Client: Which surface of this Microbacteriaceae cell wall-binding protein does my 64-residue minibinder cover?

Target: MVAVGTGTNTIATSNDGINWIGRGATTFTNNGNGAAWNGSLWVAVGTGGNTIATSNDGINWTGVTNSTSIFGTSGSIGYGVAWNGSRWVAVGTAGATFTSPIVYSSDGVSWSNISNTNVFGTSTGTGYGVAWNGSLWVAVGSGTGNTIATSPDGINWTGRGLYRIWRSVEWFSLGSCRYSWCDIYFSNCIFK

Starting binder: SKETISFDPSQMKNPLPYLMKAALKIIIKNGGPNEEAIKIIEKFLKEFKKESKKSDSFTFEFEH

In silico complex, binder last:
């Protein structure tokens, strides 16, 4: 098992899901945000030095070349990654003209932008999560438009404006609270 | 079956990615983006906003 997070270790491994071995913070110096396994390869996403990395064993990681350019050029973040049996899909920030909030790969190393880079609205948007449901890719994100997108193949994506998730960033930014929306953080053991 | 989503606000630095991933889990467990999944997500987000002001951990439970 591979877990990702923040602190002294941005990647950790476990054989039992209870006892975890920290693997340091050299692969992602700030955050690990997601990981997936295809039966042969781990792909993880995060921020700090790399946005996407691969590993055969969950212990030794190689950053994907130019992964910071995949999700933008400055402050770029990978947020989620999944495998469907044939294709990797990863989601993150899209800060520059030639970037996309959703990217895909067959091998976990060479990544391409999706055909409709504006699925979450104008200009850039951000993808926060992606999963395969057995028939369909589903991605969630934020921007000036849709918050849900779907795809049959991981390449051709349709924004789903009818199924809009509440824009919690705008909601929290209008109210005052002791914690800012960006400063609150989950432990990974809460999502089972 | 039942699914739960729990968090402790004192350990949460940036909740948006985790809230969106929780919403994604609800969508997947309810068979894709549909009206039922959206109603559950809206309930979850309202409860999260209410509970985050209290600085206590909370648990959200849903059927799938």
């Amino acid at each position: 098992m591979v877990a990702v997070g923040t602190g002294t270790n941005t990647i950790a491994t476990s054989n039992d899901g209870i006892n975890w071995i920290g693997r340091g913070a050299t692969t992602f110096t700030n955050n690990g945000n997601g990981a997936a396994w295809n039966g042969s390869l781990w792909v993880a996403v995060g921020t700090g030095g790399n946005t996407i990395a691969t590993s055969n064993d969950g212990i030794n990681w190689t950053g994907v070349t130019n992964s910071t350019s995949i999700f933008g050029t400055s402050g770029s973040i990978g947020y989620g990654v999944a495998w469907n049996g044939s294709r990797w899909v990863a989601v993150g920030t899209a800060g520059a003209t030639f970037t996309s909030p959703i990217v895909y790969s067959s091998d976990g190393v060479s990544w391409s932008n999706i055909s409709n880079t504006n699925v979450f609205g104008t200009s850039t948007g951000t993808g926060y999560g992606v999963a395969w449901n057995g028939s369909l890719w589903v991605a969630v994100g934020s921007g000036t438009g849709n918050t849900i997108a779907t795809s049959p193949d991981g390449i051709n994506w349709t924004g789903r404006g009818l199924y809009r998730i509440w824009r919690s960033v705008e909601w929290f930014s209008l109210g005052s609270c002791r914690y800012s929306w960006c400063d609150i953080y989950f432990s990974n053991c809460i999502f089972k | 079956s039942k699914e739960t989503i729990s968090f402790d606000p004192s350990q949460m630095k940036n909740p948006l990615p985790y809230l969106m991933k929780a919403a994604l889990k609800i969508i997947i467990k309810n068979g894709g983006p549909n009206e039922e999944a959206i109603k559950i997500i809206e309930k979850f987000l309202k409860e999260f906003k209410k509970e985050s002001k209290k600085s206590d951990s909370f648990t959200f439970e849903f059927e799938h």

Consultant: A largely hydrophobic face of strands and neighbouring loops. The binder's first helix lies across target Y79, Y128, V138 and V140, and the following loop reaches target I148 and T150. All structures and binding effects here are computed, not measured.

Client: The first mutant has P33→E and F48→E. Loop residue P33 rests on target I148 and T150, while F48, in helix 2, has no stable partner. What happens?

Consultant: It scores far below the start, and its placement on the target is unreliable. Replacing nonpolar residues with charges may disrupt packing or folding, but neither substitution can be singled out.

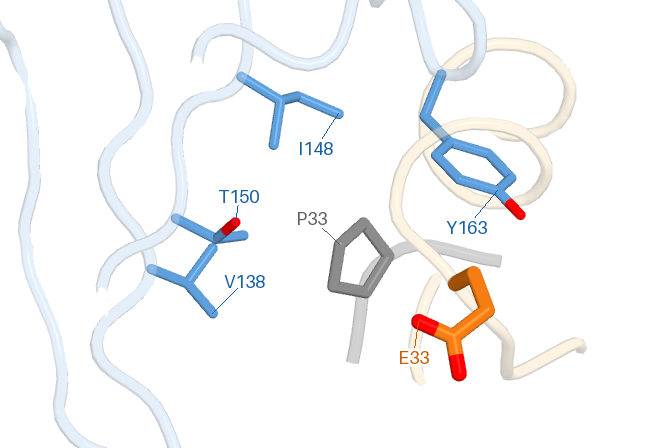
P33→E overlaid on the earlier pose, with the old side chain gray, the new orange, and target V138, I148, T150 and Y163 blue. In every panel, a dashed line is a polar contact in that particular model; the discussion ignores those that don't recur across predictions.

Client: What about I40→K with K49→R, in helix 2? Only K49 touches the target, at F172.

Consultant: The pair is predicted to strengthen binding and becomes the best design so far. The binder shifts, yet neither new residue holds a target contact, so the gain is unexplained.

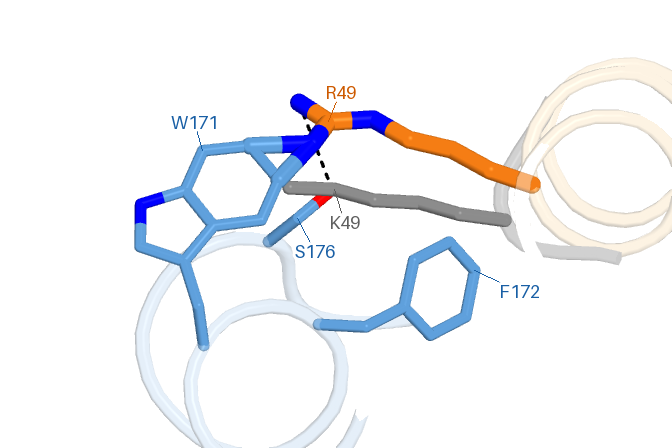
K49→R near target W171, F172 and S176.

Client: Building on that, M20→H? In helix 1, M20 lies against target Y128, V140 and G141.

Consultant: It scores about level, so methionine stays. Histidine keeps target Y128, meets I165 and hydrogen-bonds to Y163, which may offset the lost packing.

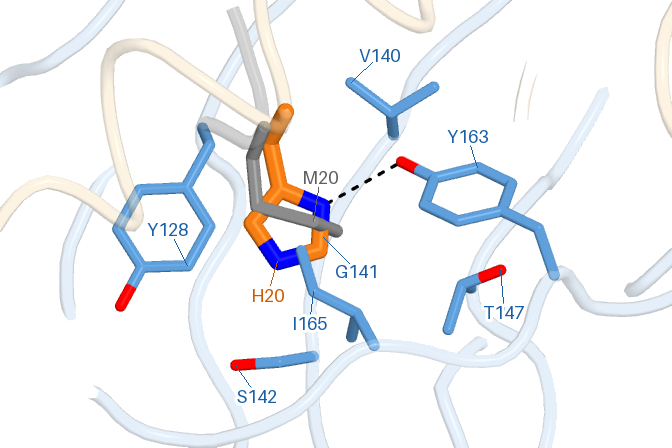
M20→H among target Y128, V140, Y163 and I165.

Client: And M20→V at that same site, with S55→Y at a loop position lacking steady target contact?

Consultant: Together they are expected to hurt greatly. V20 touches target Y128, V140 and W166, while Y55 finds no partner. Binder P17 loses target Y79 and Y128, and binder K21 loses its hydrogen bond to target N33. Helix 1 seems dislodged, though this pair cannot show which substitution is responsible.

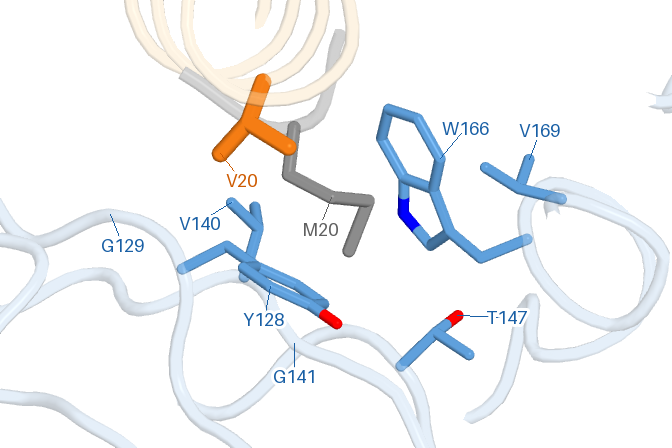
M20→V beside target Y128, V140 and W166.

Client: How about D56→S? That loop aspartate has no lasting target contact.

Consultant: Predicted binding hardly changes, and D56 stays. Serine makes no contact either, suggesting the position matters little in this design.

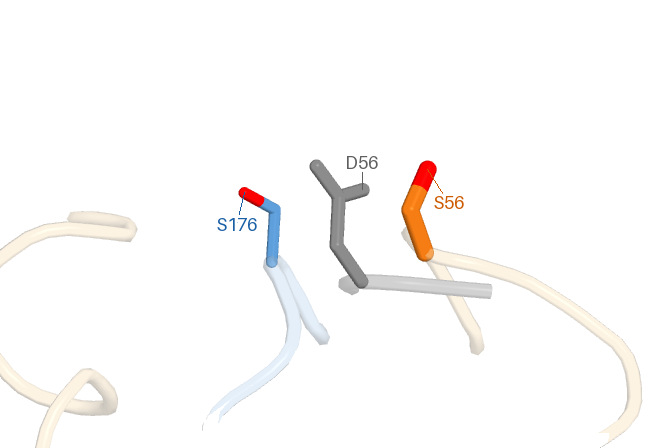
D56→S near target S176, with the old binder overlaid on the new pose.

Client: What does M20→V do alone, replacing the methionine against target Y128, V140 and G141?

Consultant: It scores far below the best design so far, so valine suffices for a large loss. It again meets target Y128, V140 and W166, while binder P17 and K21 lose their hold on target Y79. Short, branched valine probably seats the helix poorly, whereas methionine and histidine both reach farther.

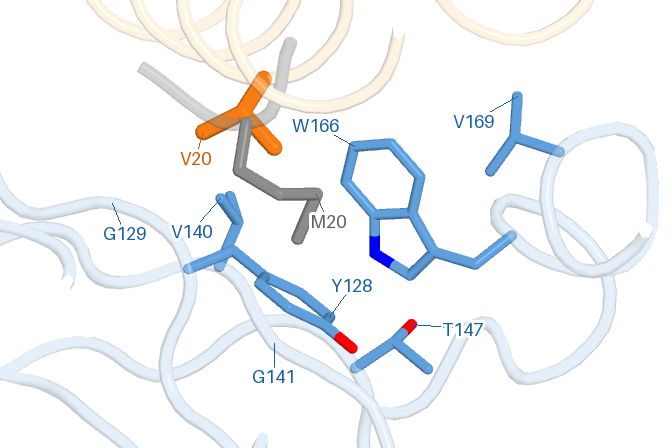
M20→V with target Y128, V140, G141 and W166.

Client: And P33→Y? The proline now nestles among target V138, I148, T150 and Y163.

Consultant: That is predicted to weaken binding. Tyrosine keeps target I148 but trades the others for R160 and L162, and binder I27 and I38 lose contacts too. The spot seems to suit a compact, rigid ring.

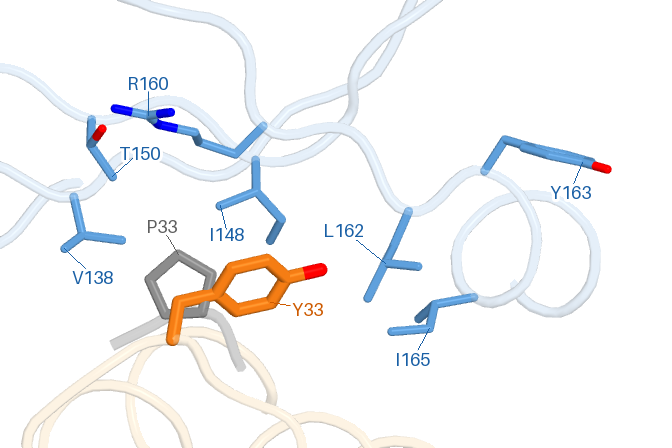
P33→Y among target I148, T150, R160 and L162.

Client: Suppose that same P33→Y comes with M12→W, at a loop position without a regular target partner?

Consultant: This mutant scores far below the best design so far. Y33 touches target I148 and R160, W12 gains no partner, and binder M20 loses target G141. The larger drop suggests tryptophan adds a cost in this combination.

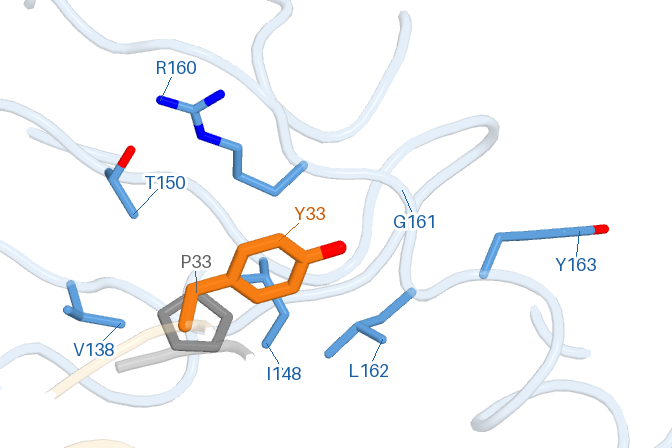
P33→Y beside target I148, R160 and Y163.

Client: What of K13→H? This loop lysine also lacks a steady contact.

Consultant: No real change is expected, so lysine stays. H13 forms a backbone hydrogen bond with target Y179, and binder P15 meets target L174, but extra contacts need not bring a net gain.

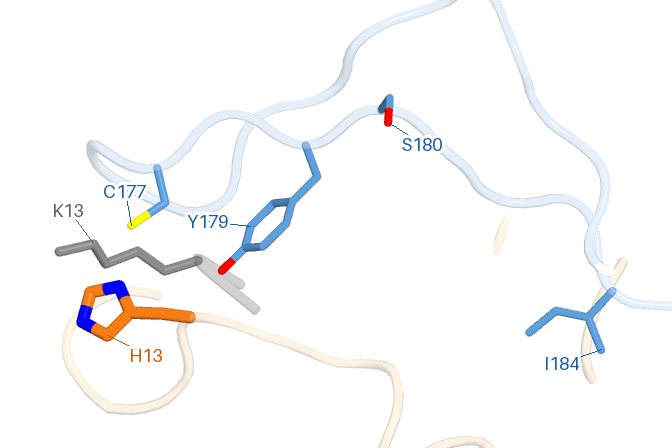
K13→H near target C177, Y179 and S180.

Client: And P9→L, at another loop position with no settled contact?

Consultant: It is expected to help, and joins I40→K and K49→R in the best design so far. Leucine only grazes target Y179, so the benefit may come from freeing the backbone of proline's constraint.

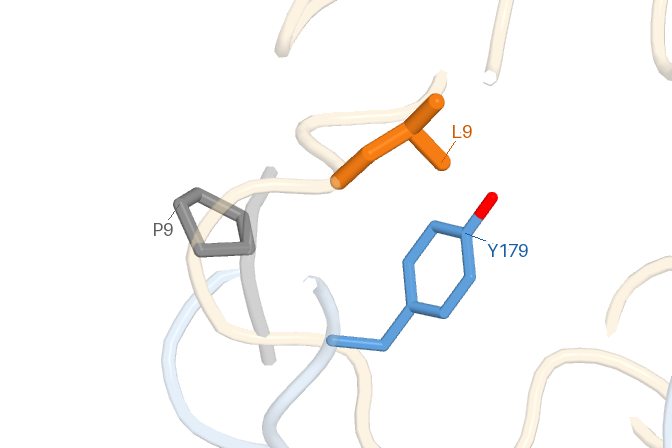
P9→L near target Y179, with the old binder overlaid on the new pose.

Client: How about K21→S with N34→I? Binder K21 hydrogen-bonds to the backbone of target N33 and Y79 and leans on Y128. Binder N34, in a loop, brushes target Y163.

Consultant: The pair is predicted to weaken binding sharply. S21 holds nothing, I34 meets target T150, and the binder sits differently. Serine is probably too short to replace lysine's anchoring bonds, although N34→I may share the blame.

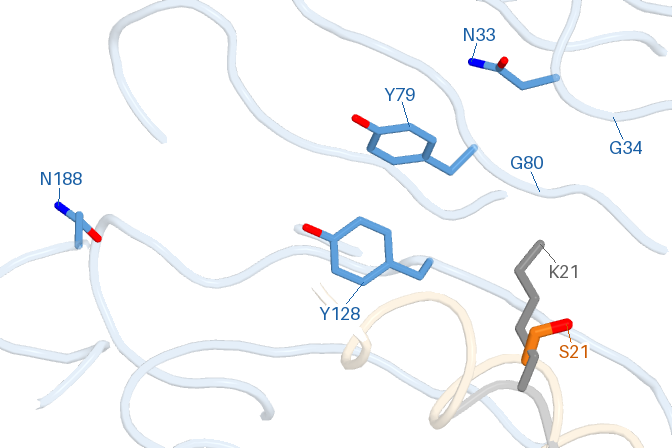
K21→S beside target N33, Y79 and Y128.

Client: What about Q11→E? That loop glutamine lightly touches target Y179.

Consultant: It scores about even with the best design so far and is not kept. Glutamate loses that touch, which apparently contributes little.

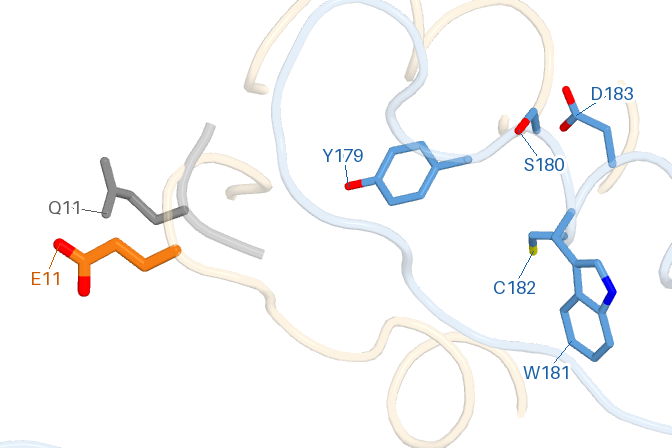
Q11→E near target Y179, W181 and D183.

Client: And L19→I in helix 1, where leucine now just skims target W166?

Consultant: Predicted binding is much the same, and leucine stays. Isoleucine has no persistent contact, consistent with a position at the interface's edge.

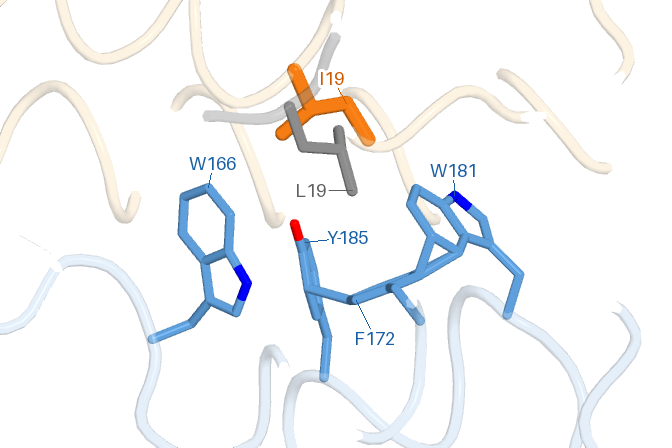
L19→I near target W166, F172 and W181.

Client: What if Q11→K replaces the glutamine brushing target Y179?

Consultant: It is expected neither to help nor to hurt, and is set aside. Lysine finds no partner, and with glutamate also neutral, charge alone seems unimportant here.

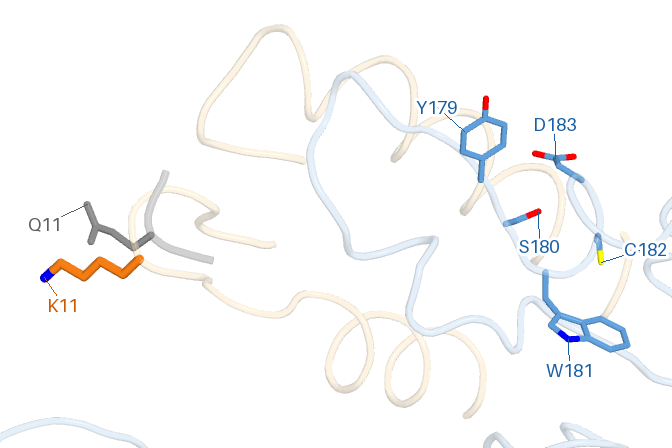
Q11→K near target Y179, W181 and D183.

Client: And Q11→D, at that same lightly touching glutamine?

Consultant: This scores above the best design so far and is kept. Aspartate has no steady target contact itself, but binder L9 now meets target R178, binder F48 meets target Y179, and binder S52 makes a backbone hydrogen bond with target R178. Since glutamate brings no gain, aspartate's shorter side chain may favor a loop shape that seats these residues.

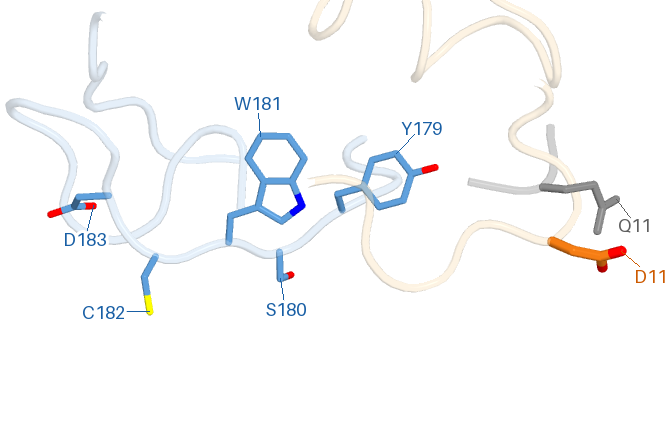
Q11→D near target Y179, S180 and W181.

Client: Which design is best overall?

Consultant: The one carrying P9→L, Q11→D, I40→K and K49→R. It scores far above the start, with a confidently predicted interface.

Final binder: SKETISFDLSDMKNPLPYLMKAALKIIIKNGGPNEEAIKKIEKFLKEFRKESKKSDSFTFEFEH

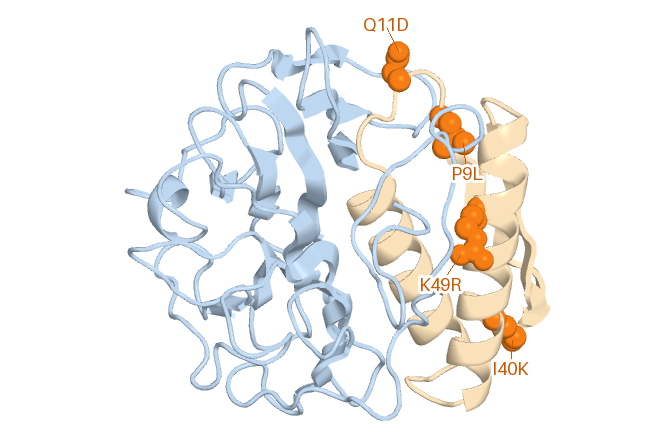
The final complex, with the target pale blue, the binder pale orange and the substituted side chains as orange spheres.

Client: So what does this target want from a binder?

Consultant: The predictions favor a hydrophobic helix across its strands: binder L16 and P17 on target Y128, and binder L24, I27 and I28 over target A131, V138, V140 and I148. Those roles rest on modelled contacts alone. Binder position 20 favors a side chain with reach, such as methionine or histidine. Position 21 appears to suit a long hydrogen-bond donor for the backbone of target N33 and Y79, and position 33 a compact proline against target I148, T150 and Y163.

At the edge, binder F48 lies on target Y179 and W181, while binder L9, S52, S55 and D56 gather around target R178, with D56 forming a salt bridge. Leucine at 9, aspartate at 11 and the K40 and R49 pair are favored, perhaps indirectly. The predictions argue against valine at 20 and tyrosine at 33, and against the pairs P33→E with F48→E and K21→S with N34→I.